Interviewer: The target is nicotinamide-nucleotide adenylyltransferase from a Thermoplasmata archaeon, possibly just one domain: MARGLYVGRFQPFHRGHLETIRAIRADEAREELIVGVGSAQDSFQWNNPFTAGERIEMIGRALDEARIGGCMLVPIIDIHRHAEWVAYLEGLLPVFDRIYTNNPLTRLLFEQSGYTVTDTPLVERDRLEGTRLRSRIAEGQDISGELPPAVVRYLDQLNAPARLALLRAERNAPPESDRP

The starting minibinder is: SKVDKIAEVLVEAVPGFTMRTPAYIYKGKAYVNLGDYYVVAYEDEDGEYHTEEVITEKEFEEVVN

Here is the predicted structure of the unmutated complex.
Amino acid sequence: MARGLYVGRFQPFHRGHLETIRAIRADEAREELIVGVGSAQDSFQWNNPFTAGERIEMIGRALDEARIGGCMLVPIIDIHRHAEWVAYLEGLLPVFDRIYTNNPLTRLLFEQSGYTVTDTPLVERDRLEGTRLRSRIAEGQDISGELPPAVVRYLDQLNAPARLALLRAERNAPPESDRP
Amino acid sequence: SKVDKIAEVLVEAVPGFTMRTPAYIYKGKAYVNLGDYYVVAYEDEDGEYHTEEVITEKEFEEVVN
Repeated sequence: MARGLYVGRFQPFHRGHLETIRAIRADEAREELIVGVGSAQDSFQWNNPFTAGERIEMIGRALDEARIGGCMLVPIIDIHRHAEWVAYLEGLLPVFDRIYTNNPLTRLLFEQSGYTVTDTPLVERDRLEGTRLRSRIAEGQDISGELPPAVVRYLDQLNAPARLALLRAERNAPPESDRP
Repeated sequence: SKVDKIAEVLVEAVPGFTMRTPAYIYKGKAYVNLGDYYVVAYEDEDGEYHTEEVITEKEFEEVVN
């Protein structure tokens, strides 16, 4: 019996992601879901501040808190080759036969390979956009309305506001491209 | 074609797949040629582009001509 697949960057994991997984799990009540943590090699950058391990930790805590089971969390390295992406995932992951996404390129690539693709909702897209959340965290704003409580507590443990503020400052600094 | 410019952009093509790639910029959107099709992407506050649509080469030519 094959699993569903839902891939995201989760930088960070927010309430919209949680509600999407909840809806998928309700649809696949007896089947497992692979939650793919994309760009797993990227970390400590302004647009990717959290490691794959940290993202897996925050997702796992949020799912446990929400009592959502049947999810397998898998880090996925970005191969930067869209034409080979489906075959790459087929070789990396346990067998899956359903894709959950709201991204039109993801839909096209998987449908061309013969998969069933199910749309996911765009839960509060503007308010929960990753770039906006990261900016608010860097500024020390209250984000408890946008993130699962378990994620809020985990980000506090990481001192995420300080990390993001530093990463934003380094993003604006001149590059050190002339270092040997 | 009548694009505004060609620029290298940072695009999240699918969730968790971000690439730096040449794109045609036209009326505020990036068009990334991926061979058989183009990704149409919008820019966020940080200058990163995100896929909003996939179109054919013929459709791209109709947009920019």

Designer: Every structure and binding outcome here is predicted, not measured.

Interviewer: Take p.Glu12Lys + p.Thr18Val in the binder. Glu12 forms a salt bridge with target Arg9, and Thr18 makes backbone hydrogen bonds to target Asp78 and His80.

Designer: Predicted binding is greatly reduced, so the starting design remains the reference. Lys12 pairs with target Asp42 but sits near the like-charged Arg9. Val18 rests against target Asp78, and binder Gly16 loses its bonds to target Ser39. Charge repulsion and a displaced loop could both contribute.

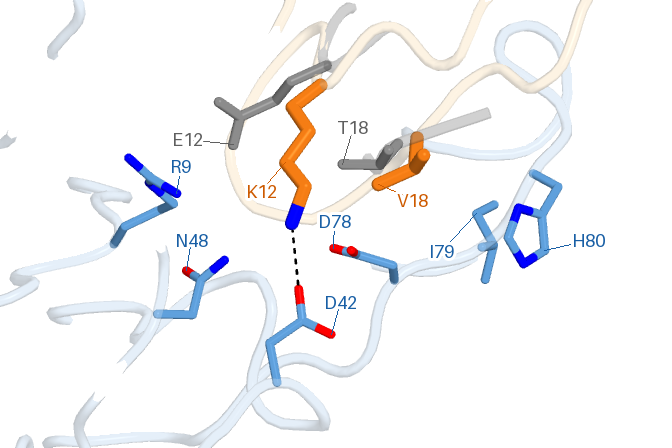
The p.Glu12Lys + p.Thr18Val sites near target Arg9, Asp42, Asp78 and His80, with old side chains gray, new ones orange and target residues blue. Dashes in these pictures mark polar contacts in a single prediction; the description keeps to bonds found in a majority of the models.

Interviewer: What about p.Ala13Pro + p.Glu45Asp? Ala13's backbone bonds to target Asn103, while Glu45 grazes target Arg132.

Designer: Predicted binding is improved, and this variant becomes the reference. Pro13 keeps the Asn103 bond, and Asp45 only brushes target Thr131 and Arg132. Proline may stiffen the loop, but neither mutation is tested alone.

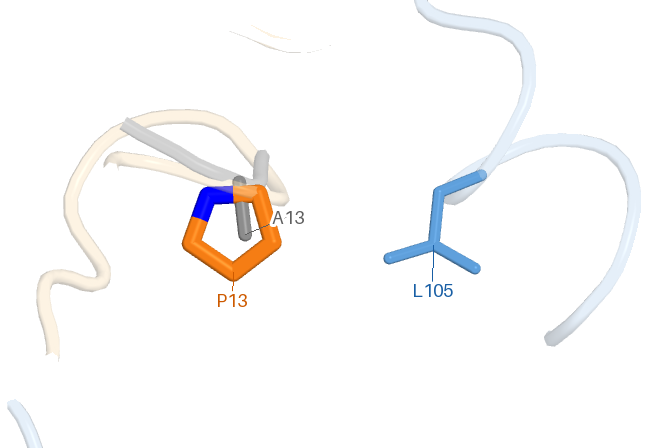
The p.Ala13Pro site with target Leu105.

Interviewer: And p.Thr18Gln + p.Asp44Asn? Thr18 has its backbone bonds to target Asp78 and His80, and Asp44 lies at the fringe of target Glu129 and Thr131.

Designer: This time predicted binding is reduced. Gln18 reaches target Arg9 and Asn48 but drops the His80 bond, while Asn44 bonds to Thr131. Binder Gly16 also loses a bond to target Ser39, so the longer glutamine may unsettle the loop.

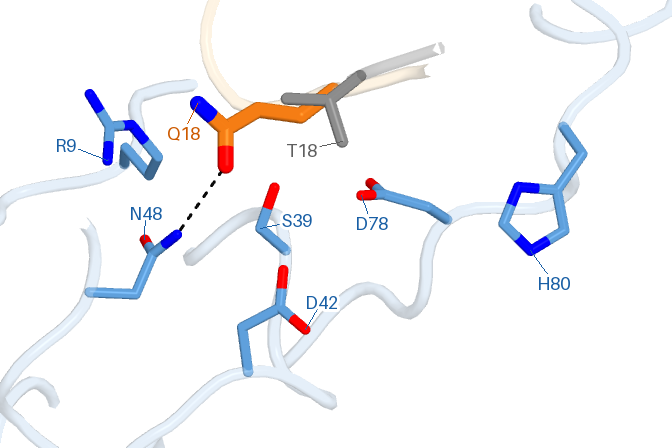
The p.Thr18Gln site with target Arg9, Asn48, Asp78 and His80.

Interviewer: In p.Pro15Ala + p.Phe17Gln, the old proline touches target Asn103, and the phenylalanine lies along target Asp78 through His82, plus Trp85.

Designer: The pair improves predicted binding and is carried forward. Ala15's backbone bonds to target Thr106, plausibly because alanine has the amide hydrogen that proline lacks. Gln17 still contacts Asp78 and His80 and adds a hydrogen bond to His82, which may suit this polar patch.

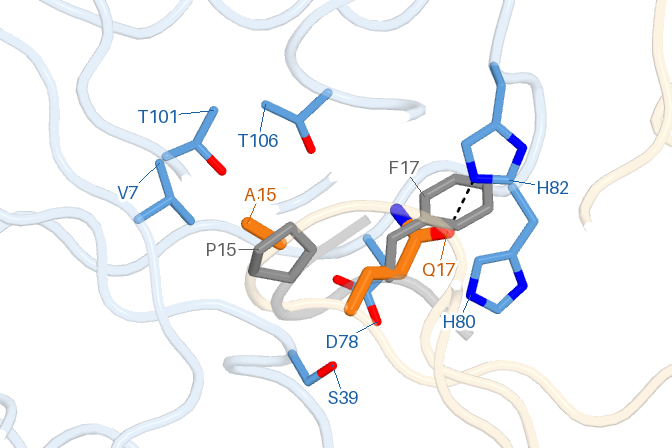
The p.Pro15Ala + p.Phe17Gln sites with target Asp78, His80, His82 and Thr106.

Interviewer: How does p.Gly16Ser + p.Glu48Asp fare? Gly16's backbone bonds to target Ser39. Glu48 has a salt bridge with target Arg9 and a hydrogen bond to target Asn47.

Designer: It sharply reduces predicted binding. Ser16 keeps the Ser39 bonds but presses against target Val7 and Gly8, where room may be scarce. The shorter Asp48 gives up both partners for target Arg171, and binder Gln17 loses target His82.

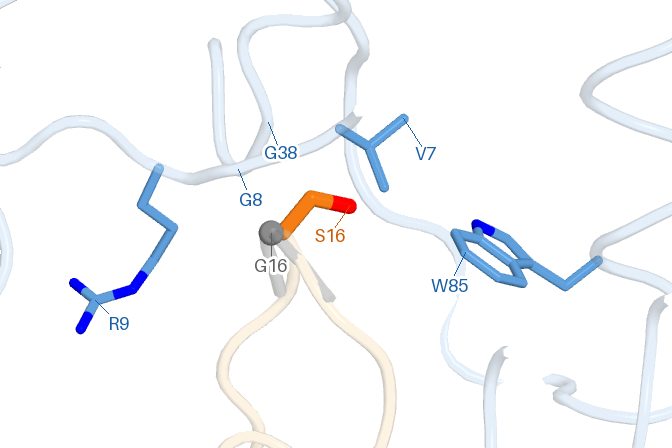
The p.Gly16Ser site with target Val7, Gly8 and Arg9.

Interviewer: Consider p.Glu53Lys + p.Glu61Asp. Glu53 skims target Pro104, and Glu61, in the binder's helix, has no lasting contact.

Designer: Predicted binding is essentially unchanged, and the reference stays. The new residues are just as peripheral, which probably explains why even a charge reversal is tolerated.

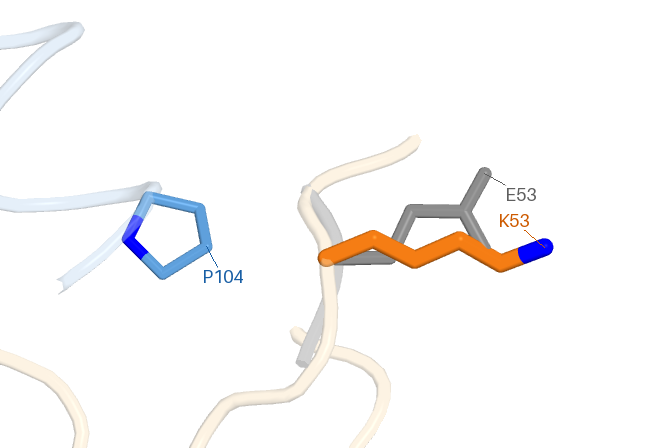
The p.Glu53Lys site with target Pro104.

Interviewer: What of p.Glu52Gln + p.Val54Leu? Glu52 hardly reaches target Pro104, while Val54 sits against target Pro104, Leu105 and Leu108.

Designer: Predicted binding is much reduced. Both new residues keep the same neighbors, so the local contacts don't explain it. Farther away, binder Gln17 loses target His82, perhaps because the larger leucine shifts how the binder sits.

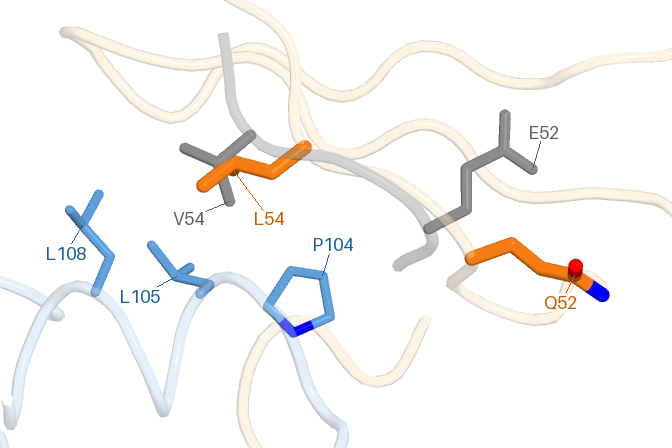
The p.Glu52Gln + p.Val54Leu sites with target Pro104, Leu105 and Leu108.

Interviewer: Take p.Gly16Asp + p.Gln17Trp. Gly16 holds target Ser39 through its backbone, and Gln17 contacts target Asp78, His80 and His82.

Designer: There is a large reduction in predicted binding. Asp16 meets target Val7 and loses the Ser39 bonds, while Trp17 abandons the polar patch for target Trp85 and Leu105. The added bulk seems to force the loop out of position.

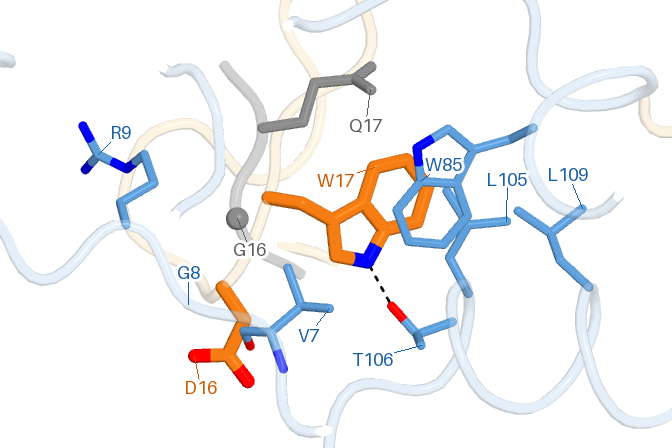
The p.Gly16Asp + p.Gln17Trp sites with target Val7, Trp85 and Leu105.

Interviewer: And p.Glu48Arg + p.Glu52Trp? Glu48 engages target Arg9 and Asn47, whereas Glu52 is at the edge of target Pro104.

Designer: Predicted binding is strongly reduced. Arg48 loses both partners and lies near the positive target Arg134, while Trp52 leans on target Arg125. Replacing an attraction with a repulsion is a likely cost.

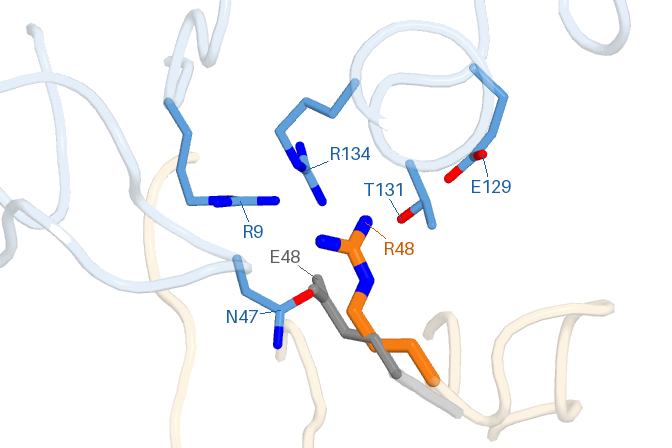
The p.Glu48Arg site with target Arg9, Asn47 and Arg134.

Interviewer: With p.Tyr31Trp + p.Asp44Arg, the old tyrosine has no stable contact. The aspartate bonds to target Thr131 but is close to the negative target Glu129.

Designer: Predicted binding is improved, making this the reference. Trp31 stays off the interface, and Arg44 rests against Glu129. Binder Asp36 and Tyr37 also gain contact with target Ala83. Relief of charge repulsion may help, though the tryptophan could act indirectly.

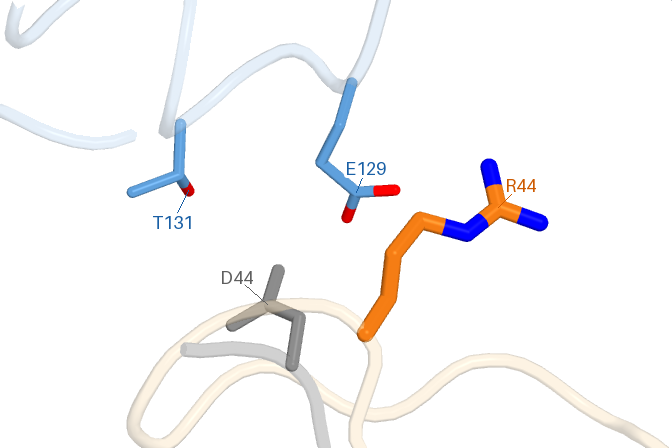
The p.Asp44Arg site with target Glu129 and Thr131.

Interviewer: What happens with p.Thr51Leu + p.Val54Tyr? Both old residues touch target Pro104, and Val54 also meets target Leu105 and Leu108.

Designer: They reduce predicted binding. Leu51 gains Leu105, but Tyr54 loses it, and binder Glu12's salt bridge to target Arg9 disappears. Larger side chains on this strand may tilt the binder.

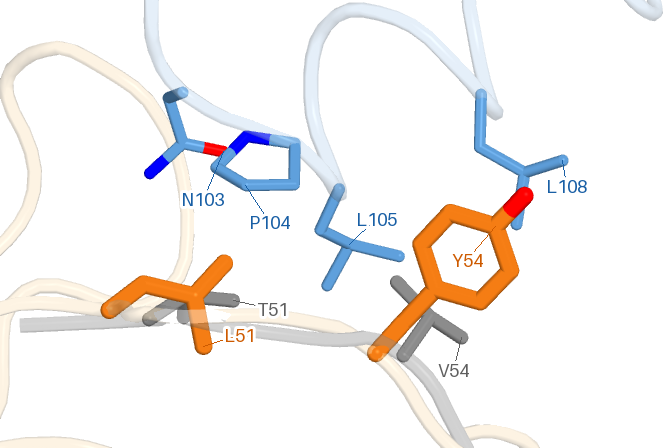
The p.Thr51Leu + p.Val54Tyr sites with target Pro104, Leu105 and Leu108.

Interviewer: How about p.Pro13Met + p.Thr18Asn? Pro13 touches target His82 and bonds to target Asn103. Thr18 now contacts target Arg9 and hydrogen-bonds to target Ser39, Asp42, Asn48 and His80.

Designer: Predicted binding is heavily reduced. Met13 keeps Asn103 but trades His82 for target Leu105, and Asn18 retains only Arg9. Polarity alone apparently cannot replace threonine's small, branched shape and hydroxyl, although the lost proline may matter too.

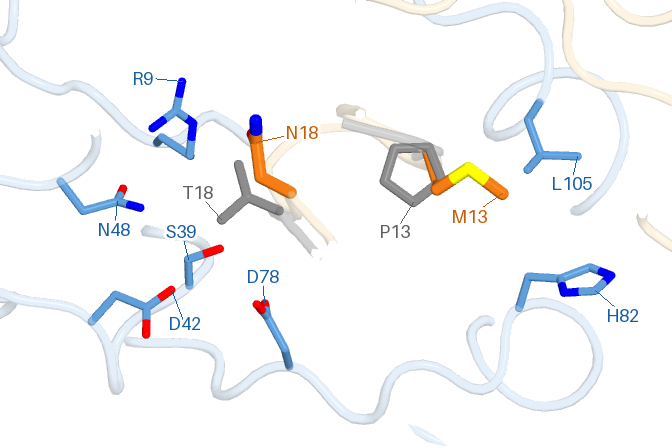
The p.Pro13Met + p.Thr18Asn sites with target Arg9, Asp42, Asn48, His82 and Leu105.

Interviewer: Consider p.Ala15Pro + p.Glu48Lys. Ala15's backbone bonds to target Thr106, and Glu48 holds target Arg9 and Asn47.

Designer: The reduction in predicted binding is large. Pro15 contacts target Val7, Trp85 and Asn103 but loses the Thr106 bond, and Lys48 finds no regular partner. Each removes a polar anchor, so either could be responsible.

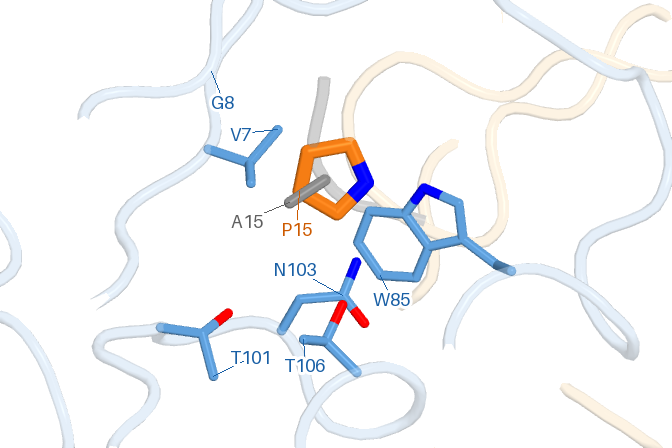
The p.Ala15Pro site with target Val7, Trp85, Asn103 and Thr106.

Interviewer: What about p.Gln17Lys + p.Arg44Leu? Gln17 bonds to target His82 and the backbone of target Ile79, and Arg44 lies against target Glu129.

Designer: Predicted binding is about unchanged, so neither is kept. Lys17 preserves those bonds and adds one to target His80's backbone. Leu44 contacts Glu129 and target Thr131. This suggests that position 17 accepts another flexible hydrogen-bond donor and that position 44 needn't be positive.

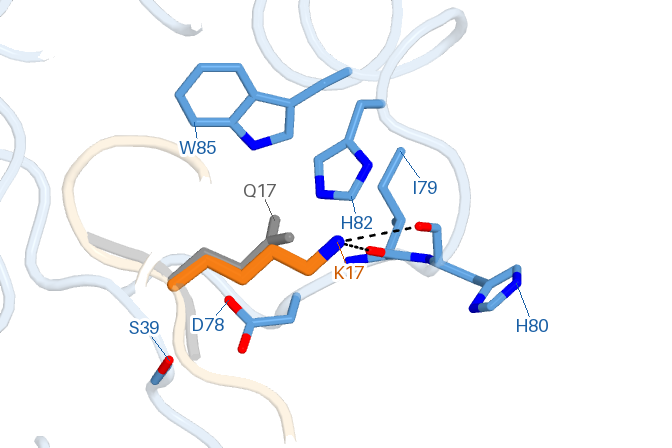
The p.Gln17Lys site with target Asp78, Ile79, His80 and His82.

Interviewer: And p.Val14Leu + p.Val54Glu? Val14 nestles against target His82, Trp85 and Leu105, and Val54 against target Pro104, Leu105 and Leu108.

Designer: Here predicted binding is reduced. Leu14 extends to target Thr106 and Leu109, yet binder Gln17 loses its hydrogen bonds. Glu54 lets go of Pro104 and puts a charge beside the leucines. Crowding or that charge may outweigh the added packing.

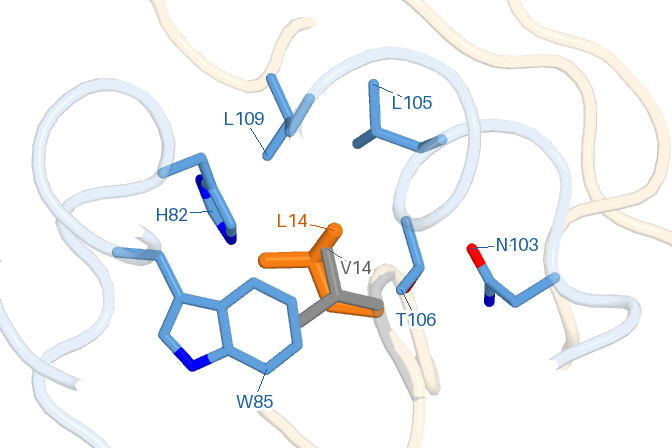
The p.Val14Leu site with target His82, Trp85, Leu105, Thr106 and Leu109.

Interviewer: In p.Ala15Ser + p.Glu53Ala, the old alanine has its backbone bond to target Thr106, and the glutamate just brushes target Pro104.

Designer: That leaves predicted binding effectively unchanged, and the reference stands. Ser15 keeps the backbone bond and adds hydrogen bonds to target Thr101 and Thr106, while Ala53 stays marginal. The new bonds may merely repay the cost of stripping water from the hydroxyl.

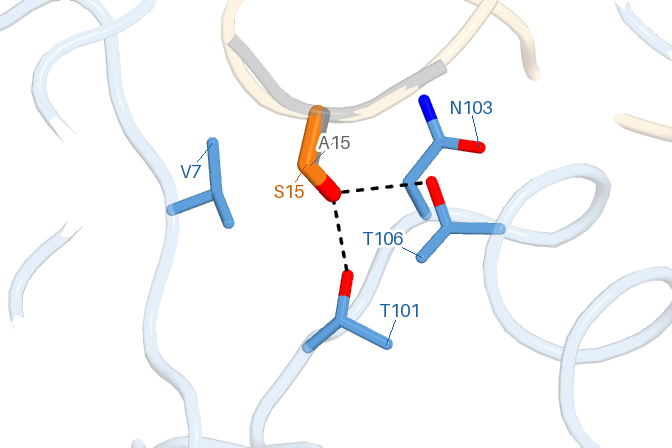
The p.Ala15Ser site with target Val7, Thr101 and Thr106.

Interviewer: Take p.Gln17Leu + p.Met19Ser. Gln17 bonds to target Ile79 and His82, and both old residues touch target His80.

Designer: Predicted binding is greatly reduced. Leu17 keeps only a contact with target Asp78, Ser19 scarcely reaches His80, and binder Pro13 and Val14 lose His82. Leucine's side chain cannot hydrogen-bond and serine is short, so both may loosen the hold on this target loop.

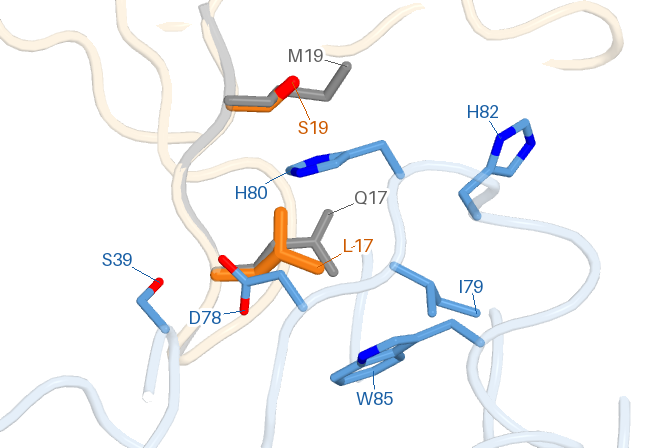
The p.Gln17Leu + p.Met19Ser sites with target Asp78, Ile79, His80 and His82.

Interviewer: Which design comes out best overall?

Designer: The one carrying p.Ala13Pro + p.Pro15Ala + p.Phe17Gln + p.Tyr31Trp + p.Asp44Arg + p.Glu45Asp. Its modelled interface is confident, and predicted binding is greatly improved over the start. Its sequence is: SKVDKIAEVLVEPVAGQTMRTPAYIYKGKAWVNLGDYYVVAYERDDGEYHTEEVITEKEFEEVVN

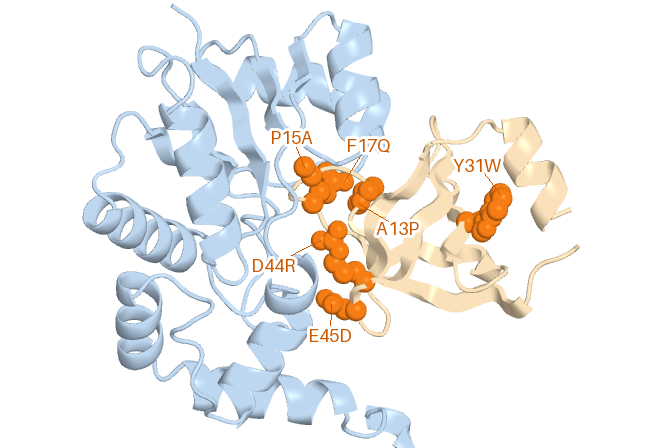
The final complex, with the target pale blue, the binder pale orange and side chains that differ from the start as orange spheres.

Interviewer: What does this target want from a binder?

Designer: The mutations come in pairs, so single-position preferences are inferences. The predictions favor a closely fitted binder loop, with Pro13 and Val14 against target His82 and Val14 also on target Trp85 and Leu105. They favor alanine or serine at 15, bonding through the backbone to target Thr106, and glycine at 16 beside target Ser39. Glutamine or lysine at 17 suits the target's Asp78 to His82 stretch, while Thr18 links target Ser39, Asp42, Asn48 and His80.

Around that loop, they favor binder Glu12 and Glu48 facing target Arg9, a compact hydrophobic Val54 on target Pro104, Leu105 and Leu108, and arginine or leucine at 44 near target Glu129. Binder positions 53 and 61 appear tolerant.

They disfavor positive charge at 12 or 48, a shortened acid at 48, proline at 15, side chains at 16, hydrophobic residues at 17, substitutes for Thr18, and extra bulk or charge at 54.